Antibody Fv substitutions against a Bacillota single-stranded DNA-binding protein

A phenylalanine on one strand of the target, the single-stranded DNA-binding protein of a Bacillota bacterium, lay against much of the starting antibody's CDR-H2. Beside it were a glycine-rich loop and a helix bearing acidic residues. Nothing was tested at the bench: all structures and changes in binding came from a model.

Target sequence: MNINNITIAGRLTNDPELTFIGDKGTPKATFKLAVNRIGTDKTDFVPVEVFGNQAENCEKYLVKGQVAGVTGSLRIDSWQKDGNWNSRTYVVASSVQFGNKPNGKQEETRDEEPETVPF

Starting Fv: VH: QVQLVQSGAEVKKPGASVKVSCKASGYSFKYQLHHWVRQAPGQRPEWMGWIVLGYRKEKYSQKFQDRVNLTRDTSASTVFMELINLRFEDTAIYYCIRLDEDDPWGQGTLVTVSS VL: EIVLTQSPLSLPVTLGQPASISCRSSQDNYNGDDESFFNWFQQRPGQSPRRLIYKVSKKDSGVPDRFSGSGSGTDFTLRISRVEAEDIGVYYCMQSLQNELTFGQGTRLEIK

Numbering runs sequentially along each chain, not by an antibody scheme. Binder residues are marked VH or VL; unmarked ones, such as that phenylalanine, Phe20, are the target's. Each trial was made from, and compared with, the best design so far, called the parent.

Trial 1. VH leucine 33 to tryptophan and VL asparagine 99 to tyrosine were examined together. Predicted binding was greatly diminished. VH Leu33 had rested against Gly25, and VL Asn99 had hydrogen-bonded to the backbone of Phe20 and Gly22. The variant could not be placed reliably; either ring may have crowded the loop.

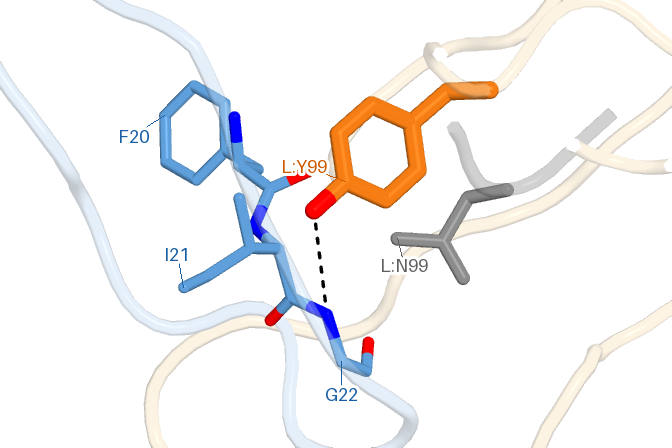
VL asparagine 99 to tyrosine near Phe20, Ile21 and Gly22, with the old side chain gray, the new orange and target residues blue. These views use one predicted model apiece and draw its polar contacts as dashes; the text follows the consensus of the predictions, so the two can differ.

Trial 2. Against the parent, the VL asparagine 31 to aspartate variant roughly tied on predicted affinity. This CDR-L1 asparagine had only grazed Trp79, and the aspartate made no lasting contact, so little seemed at stake. The parent was kept.

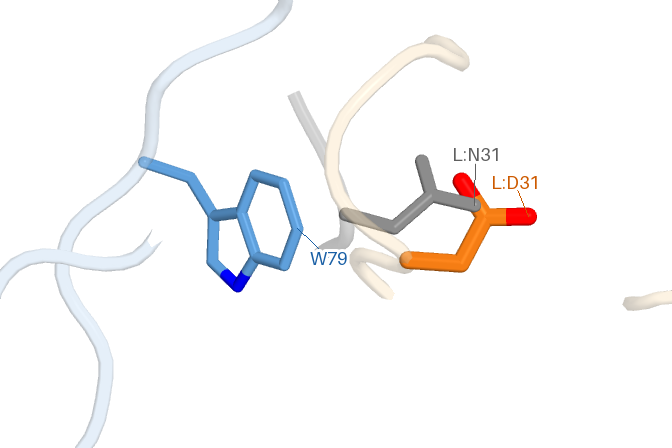
VL asparagine 31 to aspartate, with Trp79.

Trial 3. As a result of VH tyrosine 31 to isoleucine, VH tyrosine 55 to aspartate and VL phenylalanine 37 to valine, much predicted affinity was lost. VH Tyr31 had touched Pro27 and hydrogen-bonded to Asn53 and Glu56; VH Tyr55 had covered Leu18, Phe20 and Glu56; VL Phe37 had met Gly22. No dependable complex emerged. Lost aromatic surface, or an acid beside Glu56, could have been responsible.

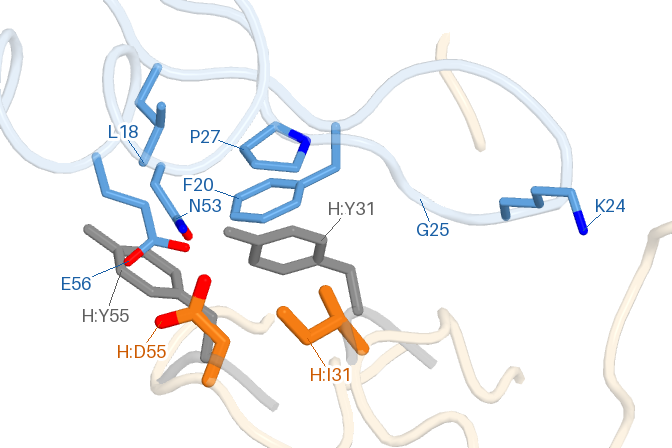
VH tyrosine 31 to isoleucine and tyrosine 55 to aspartate, overlaid on the parent's pose near Phe20, Pro27 and Glu56.

Trial 4. Introducing VL phenylalanine 37 to tryptophan left predicted affinity about level. The larger ring kept the Gly22 contact and reached Asp23, apparently fitting without adding much. The parent was unchanged.

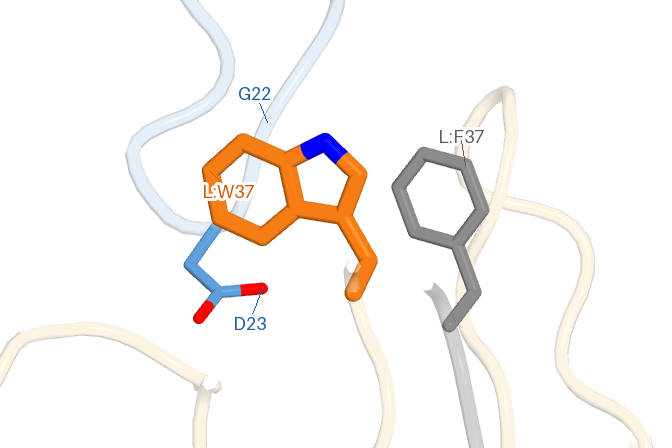
VL phenylalanine 37 to tryptophan, with Gly22 and Asp23.

Trial 5. For the variant with VH tyrosine 31 to tryptophan and VL aspartate 33 to leucine, binding was expected to be stronger than the parent's. VH Trp31 gave up the hydrogen bond to Asn53, kept that to Glu56, and extended its coverage to Phe20 and Gly52. VL Leu33 replaced an unengaged acid and settled against Ile21 and Phe51, a natural hydrophobic match. The pose shifted, bringing VL Gln27 to Lys81, VL Asp28 to the Gln80 backbone and VL Tyr30 to Asp77. Either substitution could have driven the gain, and both were carried forward.

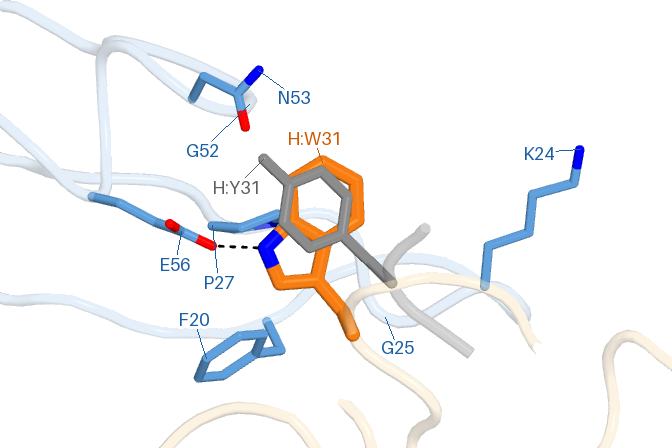
VH tyrosine 31 to tryptophan among Phe20, Pro27, Gly52, Asn53 and Glu56.

Trial 6. With VL asparagine 31 to aspartate, glycine 32 to serine and phenylalanine 37 to tryptophan, modelled affinity increased. VL Ser32 kept the glycine's backbone hydrogen bond to Arg75, added a hydrogen bond to Glu49 and touched Phe51. VL Asp31 stayed peripheral, VL Trp37 kept the existing loop contacts, and VL Tyr30 left Trp79. The serine's hydroxyl was a plausible cause, though it was never tested alone. All three entered the parent.

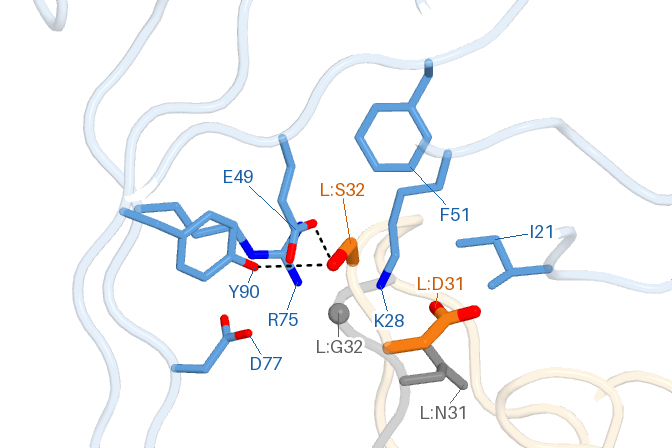
VL glycine 32 to serine and asparagine 31 to aspartate, near Glu49, Phe51 and Arg75.

Trial 7. Next examined were VL serine 32 to alanine, leucine 33 to proline and asparagine 99 to tyrosine. Computed binding was sharply diminished, and the variant's position was uncertain. The substitutions removed the hydroxyl serving Glu49, the leucine against Ile21 and Phe51, and the amide serving the Phe20 and Gly22 backbone. Their separate costs were unknown.

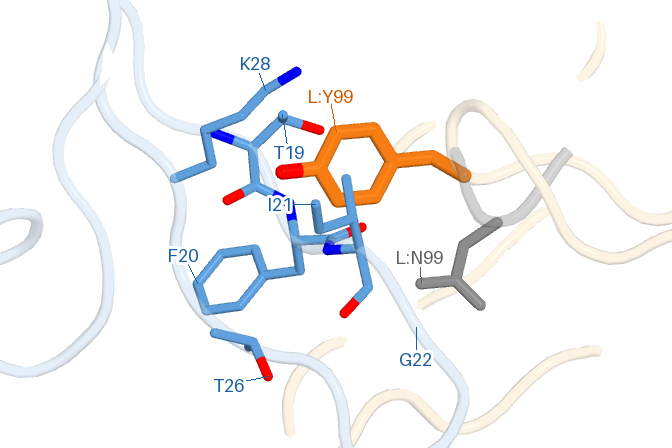
VL asparagine 99 to tyrosine, overlaid on the parent's pose near Phe20, Ile21 and Gly22.

Trial 8. Against the parent, the variant with VL leucine 33 to isoleucine and serine 96 to tyrosine lost heavily on predicted affinity. No trustworthy binding mode was found. Isoleucine branches nearer the backbone and may have fitted Ile21 and Phe51 poorly; alternatively, tyrosine may have lacked room where VL Ser96 had brushed Asp23.

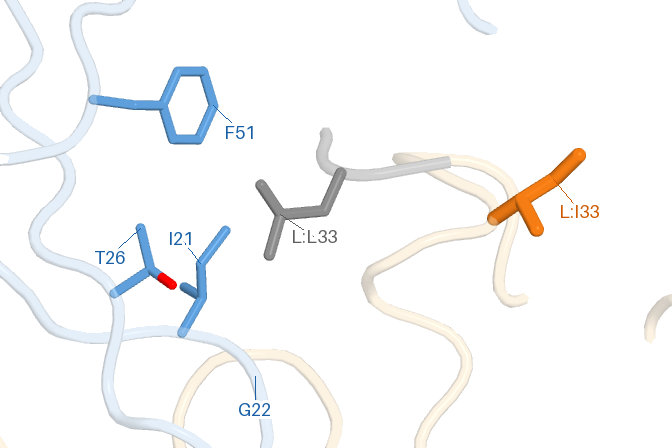
VL leucine 33 to isoleucine, overlaid on the parent's pose near Ile21 and Phe51.

Trial 9. Following VL tyrosine 30 to glutamine and serine 32 to aspartate, a great deal of modelled affinity was lost. VL Tyr30 had only skimmed Arg75, whereas VL Ser32 had hydrogen-bonded to Glu49, which would tend to repel an aspartate. That explanation remained tentative, since the substitutions came together and the variant could not be positioned with confidence.

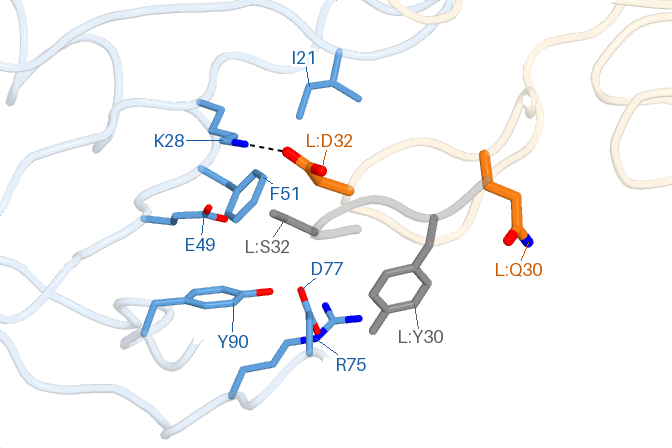
VL serine 32 to aspartate and tyrosine 30 to glutamine, near Glu49, Phe51, Arg75 and Asp77.

Trial 10. Introducing VL aspartate 34 to glutamate lowered predicted affinity. The aspartate had formed a salt bridge with Arg75; the glutamate held no consistent contact, although VL Asn99 gained one with Ile21. The charge was unchanged, so the extra methylene probably misplaced the carboxylate.

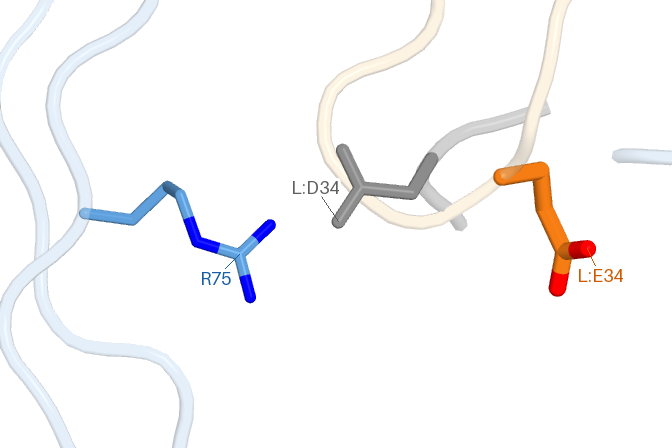
VL aspartate 34 to glutamate, with Arg75.

Trial 11. For the VL serine 36 to threonine variant, expected binding was stronger than the parent's. Neither side chain steadily touched the target, but VL Ser26 gained a backbone-to-backbone hydrogen bond with Asp82. The branched threonine may have adjusted the shape of CDR-L1, an indirect effect the contacts could not establish. It was carried forward.

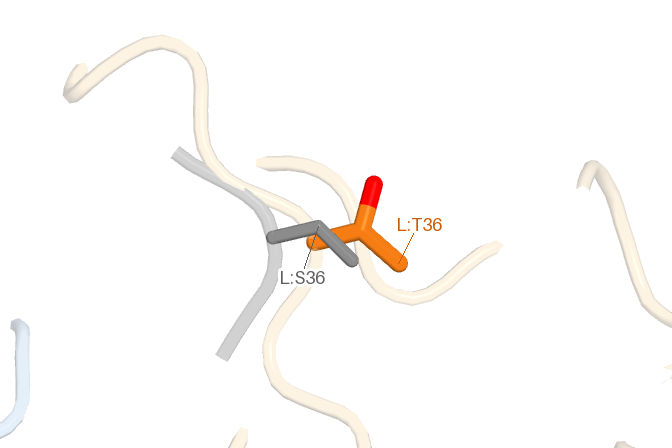
VL serine 36 to threonine, with no target residue close enough to draw.

Trial 12. With VH leucine 33 to threonine, VH tyrosine 55 to tryptophan and VL aspartate 31 to serine, predicted affinity decreased steeply. In the parent, these positions had respectively touched Gly25, hydrogen-bonded to Glu59 while covering Leu18 and Phe20, and made a backbone hydrogen bond to Arg75. The variant yielded no credible arrangement, leaving the cause unresolved.

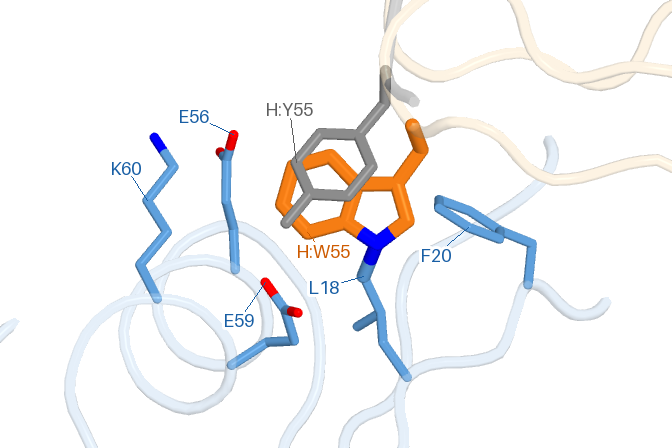
VH tyrosine 55 to tryptophan, near Leu18, Phe20, Glu56 and Glu59.

Trial 13. VL tyrosine 30 to tryptophan was examined with VL serine 96 to isoleucine. Modelled binding was diminished. The new side chains leaned on Asp77 and Asp23 respectively, where the old ones had scarcely met the target. VL Asn99 gained a hydrogen bond to Thr19 but lost that to Gly22, VL Ser26 lost Asp82, and VH Asp100 lost Asp23. Added bulk seemed to have displaced more useful contacts.

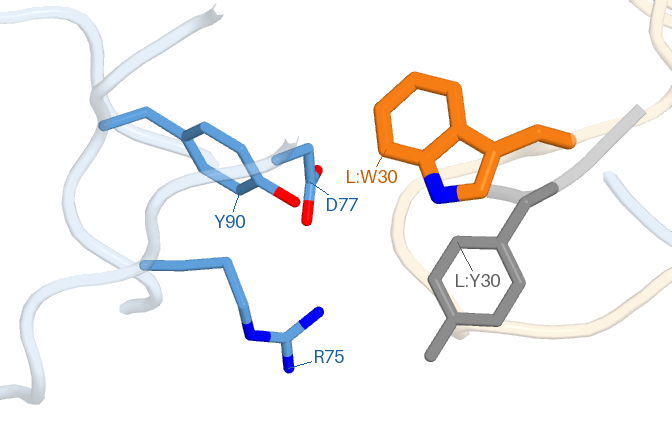
VL tyrosine 30 to tryptophan, near Arg75, Asp77 and Tyr90.

Trial 14. Against the parent, the variant with VH tyrosine 55 to arginine, VH aspartate 100 to proline and VL aspartate 28 to threonine lost by a wide margin on computed affinity. VH Arg55 formed a salt bridge with Glu56 but abandoned Leu18, Phe20 and Glu59. VH Pro100 still touched Asp23 and Lys24, and VL Thr28 kept the hydrogen bonds to Gln80, though not the packing there. Losing the aromatic ring was a plausible, unisolated cause.

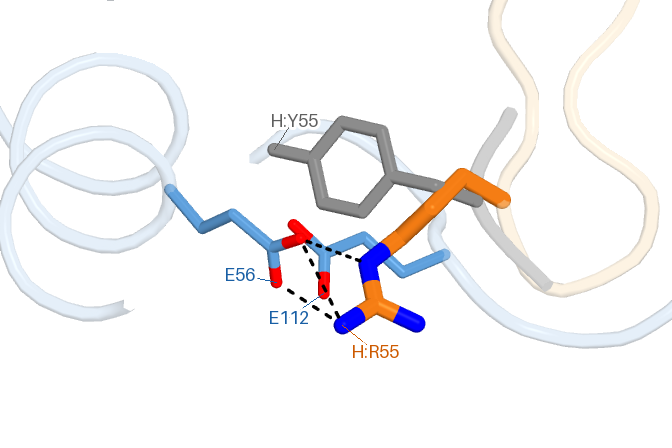
VH tyrosine 55 to arginine near Glu56 and Glu112, with the parent overlaid on the new pose.

Trial 15. As a result of VH leucine 33 to histidine and VL aspartate 34 to glutamate, predicted affinity was lost. VH His33 exchanged Gly25 for Phe20, hydrogen-bonding to its backbone, while VL Glu34 touched Arg75 without a salt bridge. VH Glu101 paired with Lys24, but VH Lys30 lost Asn53 and VH Trp50 lost Phe20. The glutamate had already been unfavorable alone, so the histidine's share was unclear.

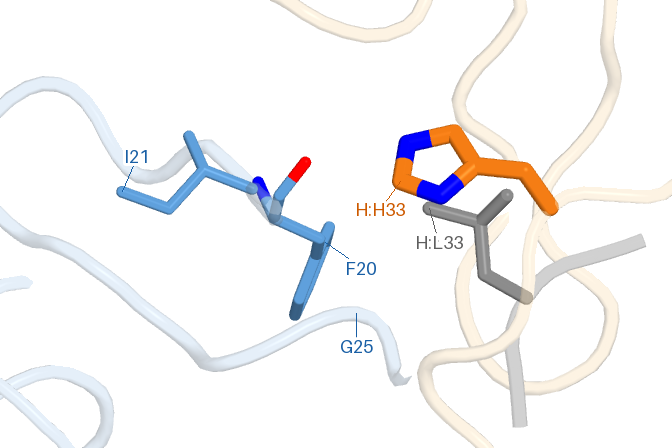
VH leucine 33 to histidine, with Phe20, Ile21 and Gly25.

Trial 16. Introducing VH leucine 33 to tyrosine greatly lowered predicted affinity. The ring kept Gly25 and added Phe20; VL Tyr30 reached Trp79, and VL Asn99 hydrogen-bonded to the Ile21 backbone. VH Lys30 lost its hydrogen bond to Asn53, but the contacts did not account for so large a fall.

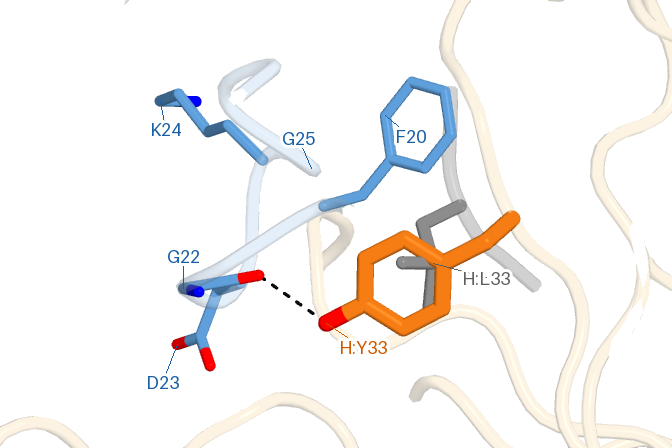
VH leucine 33 to tyrosine, beside Phe20 and Gly22 through Gly25.

Trial 17. For the variant with VH phenylalanine 29 to aspartate and VL glutamine 98 to glutamate, binding was expected to be stronger than the parent's. VL Gln98 in CDR-L3 had made only glancing contacts; the glutamate lay against Ile21 and formed a salt bridge with Lys28. VH Asp29 replaced a by-then unengaged ring and brushed Lys24. Both acids plausibly complemented these lysines, though neither was tested alone. Both were kept.

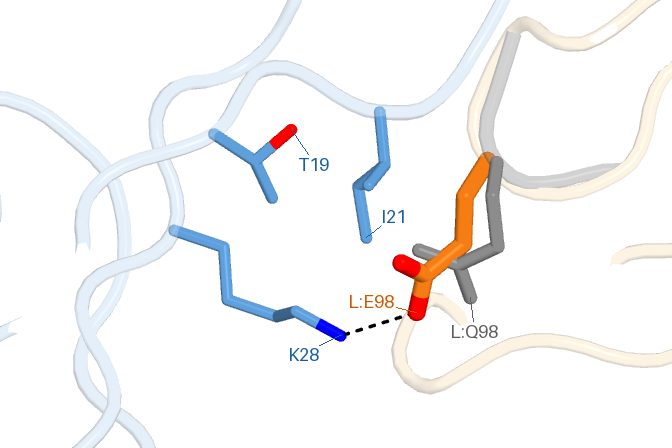
VL glutamine 98 to glutamate, with Thr19, Ile21 and Lys28.

This last variant was the best overall, predicted to bind far better than the starting Fv, with moderate confidence in its interface. It carried VH Asp29 and Trp31, and VL Asp31, Ser32, Leu33, Thr36, Trp37 and Glu98.

Final Fv: VH: QVQLVQSGAEVKKPGASVKVSCKASGYSDKWQLHHWVRQAPGQRPEWMGWIVLGYRKEKYSQKFQDRVNLTRDTSASTVFMELINLRFEDTAIYYCIRLDEDDPWGQGTLVTVSS VL: EIVLTQSPLSLPVTLGQPASISCRSSQDNYDSLDETWFNWFQQRPGQSPRRLIYKVSKKDSGVPDRFSGSGSGTDFTLRISRVEAEDIGVYYCMQSLENELTFGQGTRLEIK

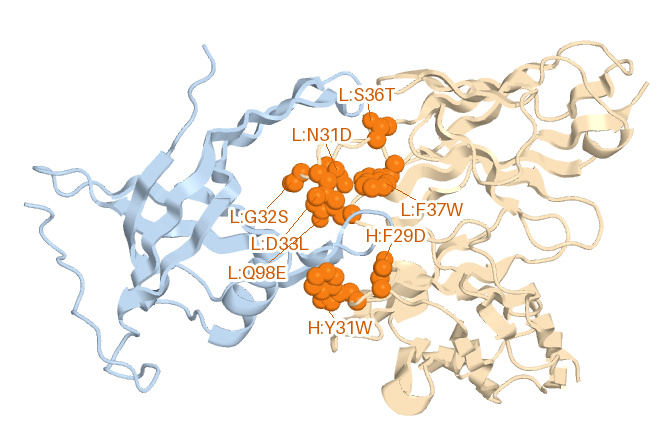
The final complex, with the target pale blue, the binder pale orange and side chains differing from the start as orange spheres.

The predictions favored aromatic cover around Phe20, from VH Trp31, Trp50 and Tyr55, with VH Trp31 and Tyr55 also hydrogen-bonding to the helix's Glu56 and Glu59. They favored leucine at VH 33 beside Gly25 and at VL 33 against Ile21 and Phe51, and either phenylalanine or tryptophan at VL 37. Polar partners were best closely matched: VL Ser32 for Glu49, the short VL Asp34 for Arg75, VL Glu98 for Lys28 and VL Asn99 for the backbone at Phe20 and Gly22. Away from direct contact, threonine was preferred to serine at VL 36.

The clearest things to avoid, each predicted to weaken binding alone, were tyrosine at VH 33 and glutamate at VL 34. On the weaker evidence of combined substitutions, the predictions also disfavored replacing VH Tyr55, adding bulk at VL 96 or 99, and placing an acid at VL 32 beside Glu49.